# Designing a minibinder for a bacterial polymer-forming cytoskeletal protein

Target, a bacterial polymer-forming cytoskeletal protein: MKSEETIVIDPVGMNIVNRIAPGTKSTGTLECSGGLLVQGHFEGTLVVTDGPLVLMQGGSISGDFDCKQDAYLFGTIAPKPGGEQSQLTVGGAAFMADTLEAKADITAGVFKTYEGAQVDGRIRTGRKEPPKLA

Starting binder: HYKYKSNGLEFEIFVEDDRLKAIINYPDGKKTTLYIENDEISGKISNLTSEHLQMLFKIYDELYEKGKIKKVN

Folding the sequences together gives this model.
């Protein structure tokens, strides 16, 4: 990770062992051990432990999300079906990539926000210096 | 009242109702408004970096320490 301001997704190195594939639409409650790569659509309650949440461009999530480690947010976070803001809690760092479009309230230990990111909601942090990707 | 320029953006920053109000003027003439209170930034955060967000929190903290803002519980 030597290119400053560049996010690199390494599924093996990041323990990403769960995937919602493109074209998949899922609803309900999902609890992942190991990281989760979202390329399709998920609505509901999600808990990710022992790995990151990676929301890819083209992917979409809505609901209540608890990521115990880092979250890499490239895609879309939509409001809940009733119009209520989605809630994302990140135990580690939330990387809000240049492609992110979110209508959500996001709480994280640390934020790294990239030029281009669009977040309509509330961002709550512990006010720590954002991590460097180098 | 603060004015700040970064990356082609112009920030106009005030105290309003015991919170920090930031009006961001974009190069295309678009404006957005953010509010900062305690550990939260709310509104439409568009095309900002972490450094911009940290600057806003730092200004809020300075005004709180000077007694110009009361924290919302």
């Amino acid at each position: 990770m030597k290119s400053e301001e560049t996010i690199v997704i390494d599924p093996v190195g990041m323990n990403i062992v769960n995937r919602i594939a493109p074209g998949t639409k899922s609803t309900g409650t999902l609890e992942c051990s190991g990281g989760l790569l979202v390329q399709g659509h998920f609505e509901g309650t999600l808990v990710v432990t022992d790995g990151p949440l990676v929301l890819m461009q083209g992917g979409s999530i809505s609901g209540d999300f608890d990521c115990k480690q880092d979250a890499y947010l490239f895609g879309t976070i939509a409001p809940k079906p009733g119009g209520e803001q989605s809630q994302l809690t990140v135990g580690g760092a939330a990387f809000m990539a240049d492609t992110l479009e979110a209508k959500a309230d996001i709480t994280a230990g640390v934020f790294k926000t990239y030029e281009g990111a669009q977040v309509d909601g509330r961002i709550r942090t512990g006010r720590k210096e954002p991590p460097k990707l180098a | 009242h603060y004015k700040y320029k970064s990356n082609g953006l112009e920030f106009e920053i005030f105290v309003e109702d015991d919170r920090l109000k930031a009006i961001i003027n974009y190069p295309d003439g678009k404006k957005t408004t953010l509010y900062i209170e305690n550990d939260e930034i709310s509104g439409k955060i568009s095309n900002l970096t972490s450094e911009h967000l940290q600057m806003l929190f730092k200004i809020y903290d300075e005004l709180y320490e000077k007694g110009k803002i009361k924290k919302v519980n």

All structures and outcomes here are computed predictions, and none has been confirmed by experiment.

## The loops flanking the binding strands

Trial 1. Is changing binder asparagine 38 to leucine likely to harm binding?

Result: No, it is likely beneficial. This loop residue keeps its backbone hydrogen bond to target Arg127 and now also rests against target Lys128, Glu129 and Pro130. Leucine plausibly suits the proline ring and the nonpolar stems of the charged side chains. Binder Asp39 and Ile41 gain contacts too, although binder Ser50 loses its packing against target Lys112. This variant becomes the parent sequence.

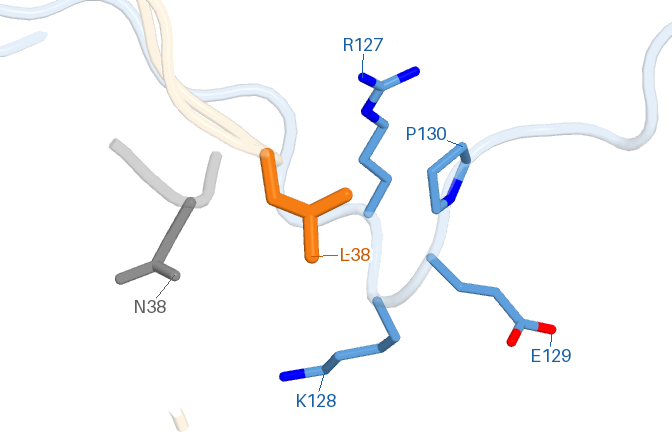
Asparagine 38 to leucine, with the old side chain in gray, the new one in orange, and target Arg127 through Pro130 in blue. In every panel, a dashed line is a polar contact in that particular model; the description keeps to bonds found in a majority of the models.

Trial 2. Is the variant with binder leucine 48 to tyrosine and phenylalanine 57 to aspartate predicted to bind better?

Result: No, it is predicted to be far worse. In the parent sequence, loop residue Leu48 only grazes target Thr113 through Glu115, while helix residue Phe57 lies against target Thr125 and Arg127. The variant cannot be placed reliably on the target. Losing the aromatic ring at position 57 may matter, but either change could be responsible.

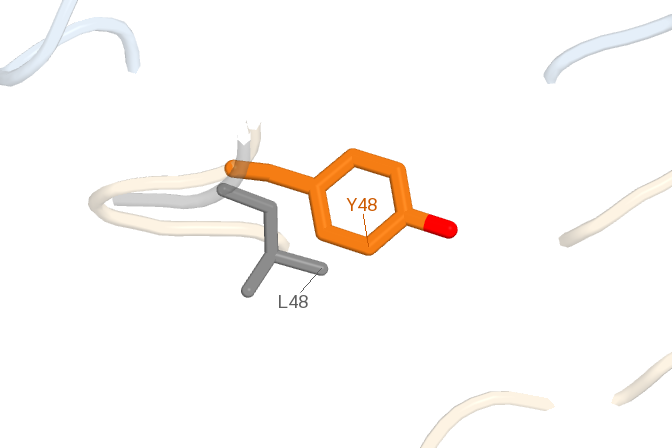
Leucine 48 to tyrosine, with no target residue near enough to be drawn.

Trial 3. True or false: changing binder asparagine 47 to methionine and threonine 49 to glutamine is expected to favor binding?

Result: False; it is expected to disfavor binding strongly. Binder Asn47 hydrogen bonds to the backbone of target Gly116 and Ala117. Methionine gives up these bonds and leans on target Glu115, which binder position 49 now scarcely reaches. Packing against target Ile123 is also lost. The asparagine's polar amide may help hold this loop in place.

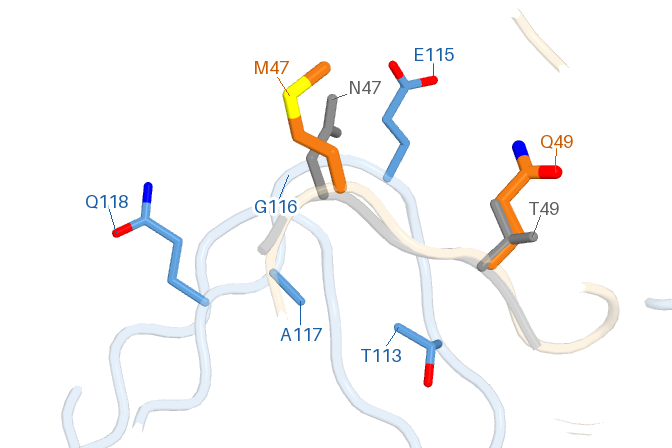
Asparagine 47 to methionine and threonine 49 to glutamine, with target Thr113 and Glu115 through Gln118.

Trial 4. In which direction do the binder changes asparagine 7 to arginine and leucine 48 to lysine push predicted binding?

Result: Sharply downward. Both original loop residues make only glancing contact around target Glu115, and the variant has no dependable bound structure. The contacts do not explain so large a drop.

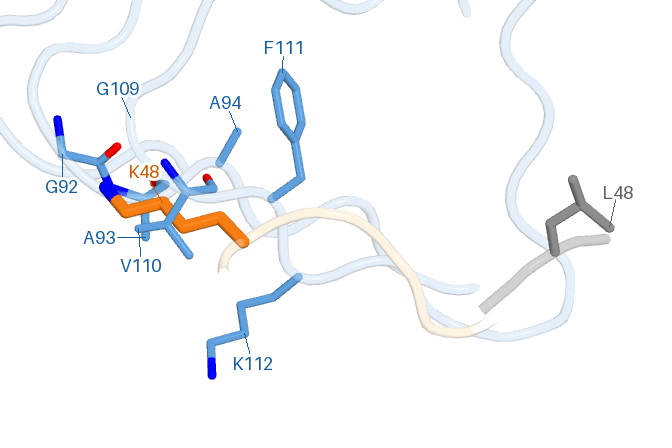
Leucine 48 to lysine, overlaid on the parent's pose, with target Gly92 through Ala94 and Gly109 through Lys112.

## The strands along the target's backbone

Trial 5. Where does the variant with binder glutamate 40 to serine and threonine 49 to glutamine stand relative to the parent sequence?

Result: Ahead in predicted binding. Binder Glu40 forms salt bridges with target Arg122 and Arg124. Serine still touches both and hydrogen bonds to Arg122, while new salt bridges link binder Glu37 to target Arg122 and binder Asp39 to target Arg124. The smaller side chain may give its acidic neighbors access to the arginines. Binder Gln49 contacts target Glu115, as threonine does. Neither change is tested alone, and both are carried forward.

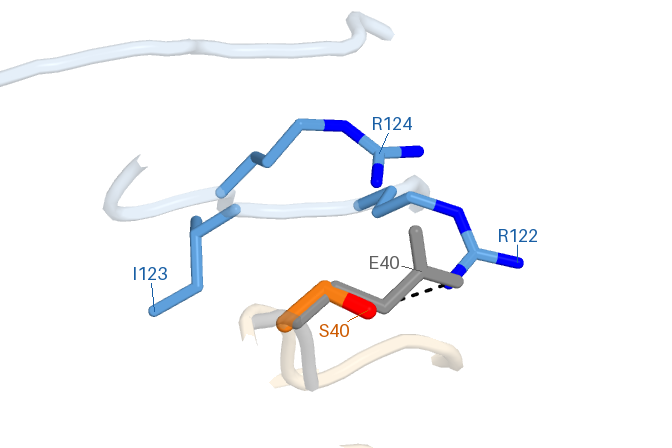
Glutamate 40 to serine, with target Arg122, Ile123 and Arg124.

Trial 6. What verdict describes the predicted binding consequence of changing binder isoleucine 41 to proline?

Result: Decline, and a steep one. Strand residue Ile41 meets target Ile123 through both backbone hydrogen bonding and packing. With proline, no convincing complex emerges. Proline lacks a backbone amide hydrogen and fits strands poorly, so it probably breaks the pairing.

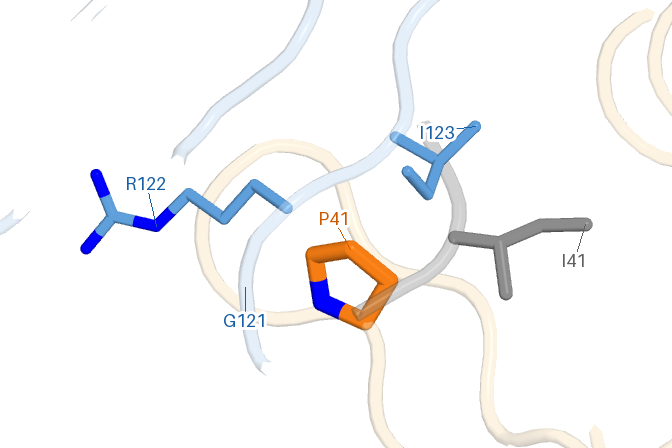
Isoleucine 41 to proline, with target Gly121, Arg122 and Ile123.

Trial 7. Is changing binder histidine 1 to glycine and serine 46 to asparagine likely to harm binding?

Result: No, it is likely beneficial. Strand residue Ser46 hydrogen bonds to target Gln118. The longer asparagine lies against Gln118 and hydrogen bonds to the backbone of target Val119. Binder Lys44 gains contact with target Asp120, while binder Ile45 loses packing against Val119. Position 1 has no lasting target contact in either form, so Asn46 is the likelier contributor, though this is untested. Both changes join the parent sequence.

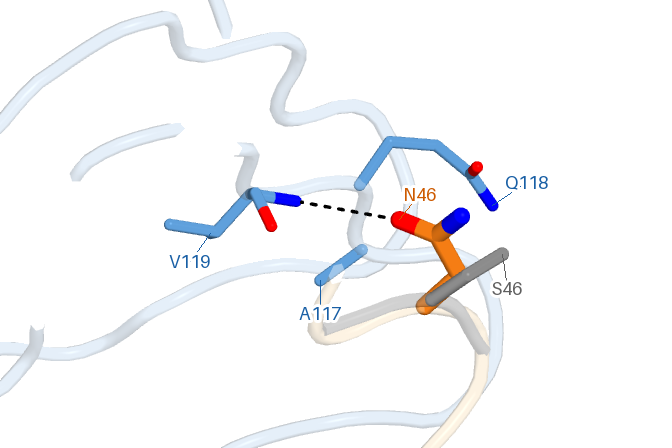
Serine 46 to asparagine, with target Ala117, Gln118 and Val119.

Trial 8. Is the variant with binder serine 40 to glutamate and glutamate 62 to tyrosine predicted to bind better?

Result: No, it is predicted to be far worse. Glu40 recovers its salt bridges with target Arg122 and Arg124, but binder Glu37 loses its own with Arg122, suggesting that the glutamates compete. On the binder helix, position 62 lets go of target Leu133, and Phe57 and Asp61 lose some packing. Either region could account for the drop.

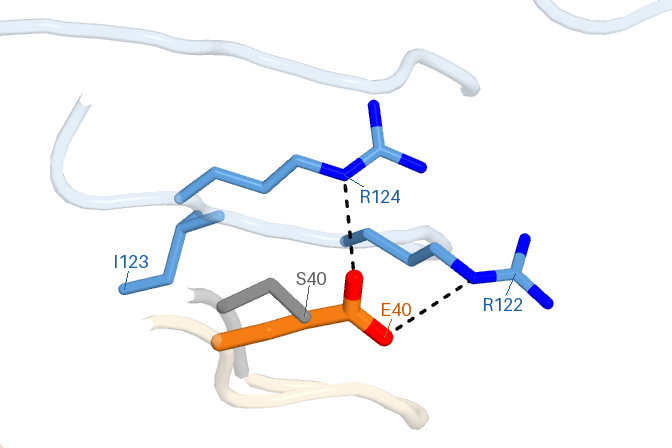
Serine 40 to glutamate, with target Arg122, Ile123 and Arg124.

## The approach to the helix

Trial 9. True or false: changing binder asparagine 47 to glutamine and glutamate 51 to proline is expected to favor binding?

Result: False; predicted binding is much poorer, and the variant's placement is uncertain. Glutamine keeps the amide but may be too long to preserve the hydrogen bond to target Gly116. Binder Glu51 has no consistent target contact, though proline could alter the start of its helix.

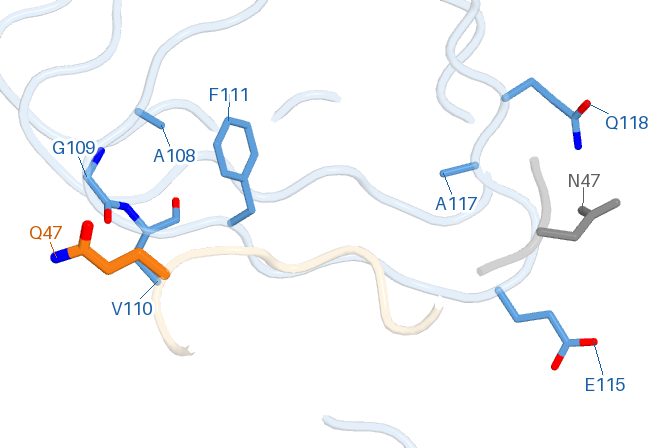
Asparagine 47 to glutamine, overlaid on the parent's pose, with target Ala108 through Phe111, Glu115, Ala117 and Gln118.

Trial 10. In which direction do the binder changes asparagine 46 to leucine and asparagine 47 to glutamate push predicted binding?

Result: Far downward. The parent's asparagines hydrogen bond to the target backbone at Val119, Gly116 and Ala117. Neither new side chain can donate a hydrogen bond, which may be why no reliable complex is found.

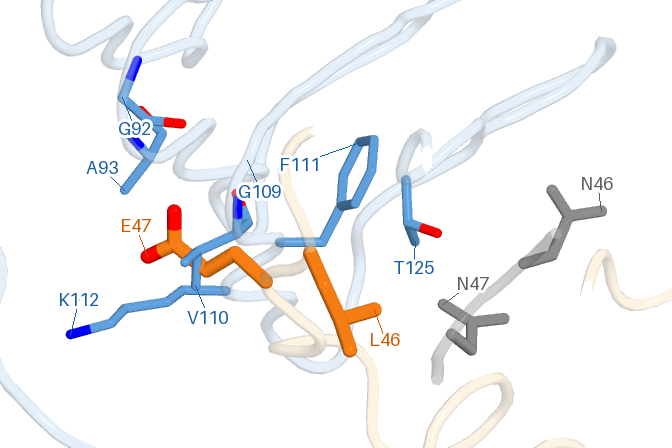
Asparagine 46 to leucine and asparagine 47 to glutamate, overlaid on the parent's pose, with target Gly92, Ala93, Gly109 through Lys112 and Thr125.

## The turn facing the target's arginines

Trial 11. Where does the variant with binder glutamate 37 to valine and leucine 38 to tyrosine stand relative to the parent sequence?

Result: Far behind in predicted binding. Tyrosine adds hydrogen bonds to the target backbone from Arg127 to Glu129. Valine, however, cannot keep the salt bridge to target Arg122, and binder Ser40 loses its hydrogen bond to that arginine. Binder Glu62 also leaves target Leu133. These losses may outweigh the new bonds.

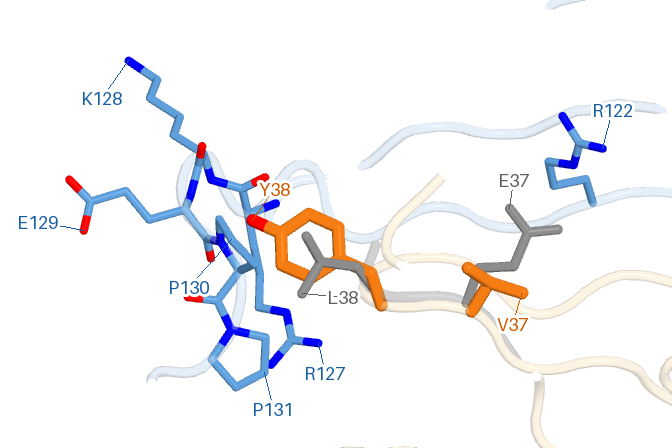
Leucine 38 to tyrosine and glutamate 37 to valine, with target Arg122 and Arg127 through Pro131.

Trial 12. What verdict describes the predicted binding consequence of changing binder glutamate 37 to glutamine and aspartate 39 to glutamate?

Result: Decline, by a wide margin. Although both changes look conservative, the variant has no trustworthy bound arrangement. Glutamine removes the charge that pairs with target Arg122, and the longer glutamate may disturb the loop where Asp39 bonds to target Thr125 and touches target Arg127.

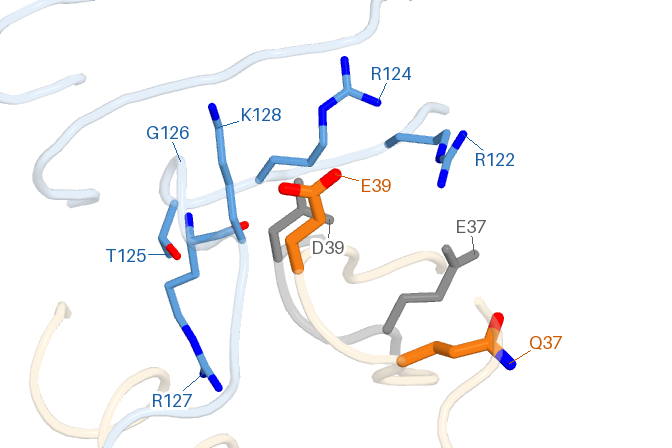
Aspartate 39 to glutamate and glutamate 37 to glutamine, with target Arg122 and Arg124 through Lys128.

## The middle of the binding edge

Trial 13. Is changing binder glycine 43 to asparagine and glutamate 62 to asparagine likely to harm binding?

Result: Yes, it is likely very harmful. Gly43 links two binder strands and shares a backbone hydrogen bond with target Gly121, while Glu62 rests on target Leu133. The variant's position on the target is unresolved, and either site could be the cause.

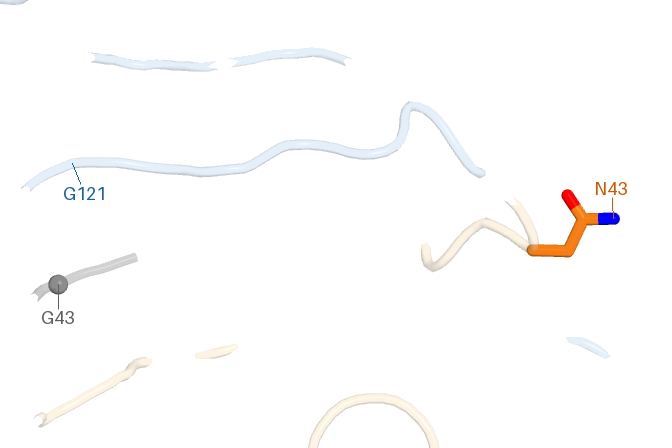
Glycine 43 to asparagine, overlaid on the parent's pose, with target Gly121.

Trial 14. Is the variant with binder glycine 43 to leucine predicted to bind better?

Result: No, it is predicted to be far worse. Replacing this glycine alone is enough to leave no credible complex. Bonding to target Gly121 probably needs a close approach or a backbone bend that larger residues resist, which would also fit the asparagine variant.

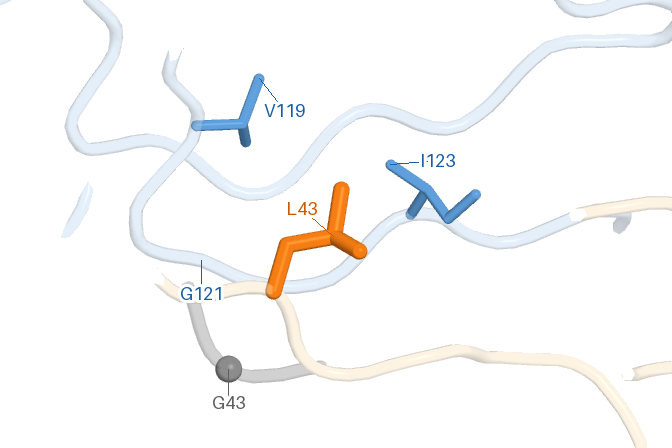
Glycine 43 to leucine, with target Val119, Gly121 and Ile123.

Trial 15. True or false: changing binder asparagine 47 to lysine is expected to favor binding?

Result: False; it is expected to disfavor binding. Lysine loses the hydrogen bonds to target Gly116 and Ala117 and merely brushes target Glu115, despite their opposite charges. Binder Asn46 also loses its hold on target Gln118 and Val119, although binder Ile45 regains packing against Val119. This single change supports the idea that Asn47 positions the surrounding segment.

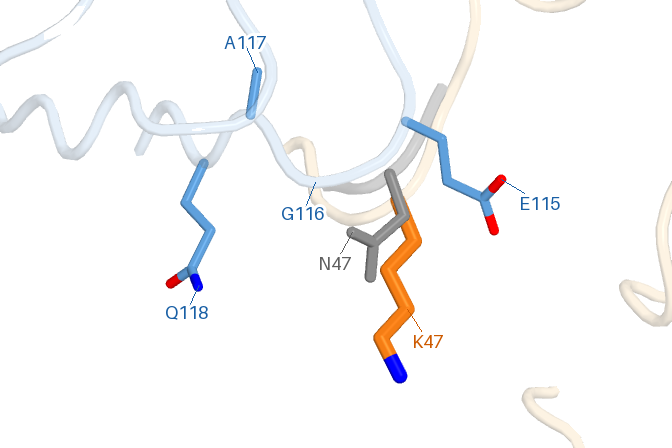
Asparagine 47 to lysine, with target Glu115 through Gln118.

Trial 16. In which direction do the binder changes serine 40 to glutamate and asparagine 46 to isoleucine push predicted binding?

Result: Downward. Glu40 again pairs with target Arg122 and Arg124 while binder Glu37 loses its salt bridge. Isoleucine stays against target Gln118 but lacks the hydrogen bond to target Val119, and the binder helix loses contact with target Leu133. Both changes may contribute.

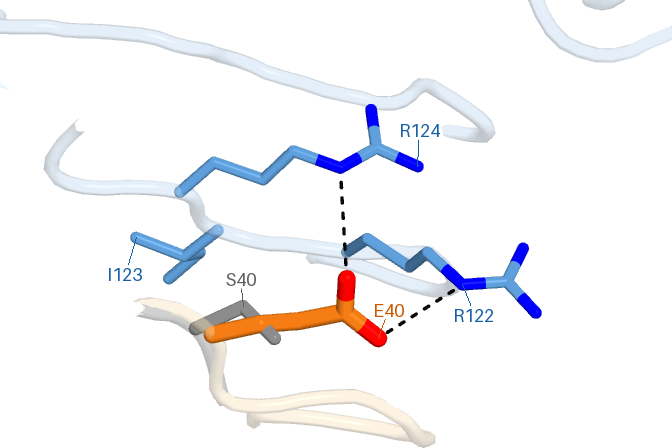
Serine 40 to glutamate, beside target Arg122, Ile123 and Arg124.

## The whole interface

The best design comes from trial 7. It carries histidine 1 to glycine, asparagine 38 to leucine, glutamate 40 to serine, serine 46 to asparagine and threonine 49 to glutamine. It is predicted to bind far better than the starting binder, and its interface is modelled with confidence.

Best binder: GYKYKSNGLEFEIFVEDDRLKAIINYPDGKKTTLYIELDSISGKINNLQSEHLQMLFKIYDELYEKGKIKKVN

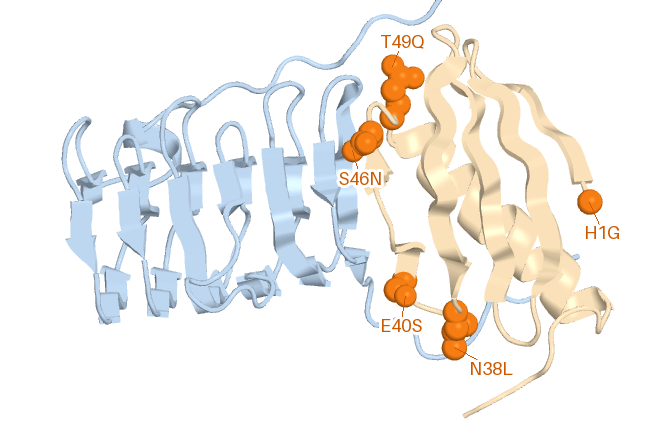
The whole final complex, with the target in pale blue, the binder in pale orange and side chains that differ from the start as orange spheres.

The predictions favor a binder that pairs its backbone with the target from Ala117 to Thr125, using binder positions 39, 41, 43, 45 and 47. Along this edge they favor a strand-compatible hydrophobic residue at 41, glycine at 43, and asparagines at 46 and 47 to reach the target backbone. Near the target's arginines, the preferred binder combination is acidic Glu37 and Asp39 with a small, polar Ser40, plus nonpolar Leu38 against target Lys128 through Pro130. The binder helix adds Phe57 and Asp61 at target Arg127, and Glu62 and Glu65 at target Leu133, though none is tested alone.

The clearest things to avoid in the binder are proline at 41, a bulky residue at 43 and a long side chain in place of Asn47. Paired changes also argue, less directly, against neutralizing Glu37, restoring Glu40, or replacing Leu48, Phe57 or Glu62.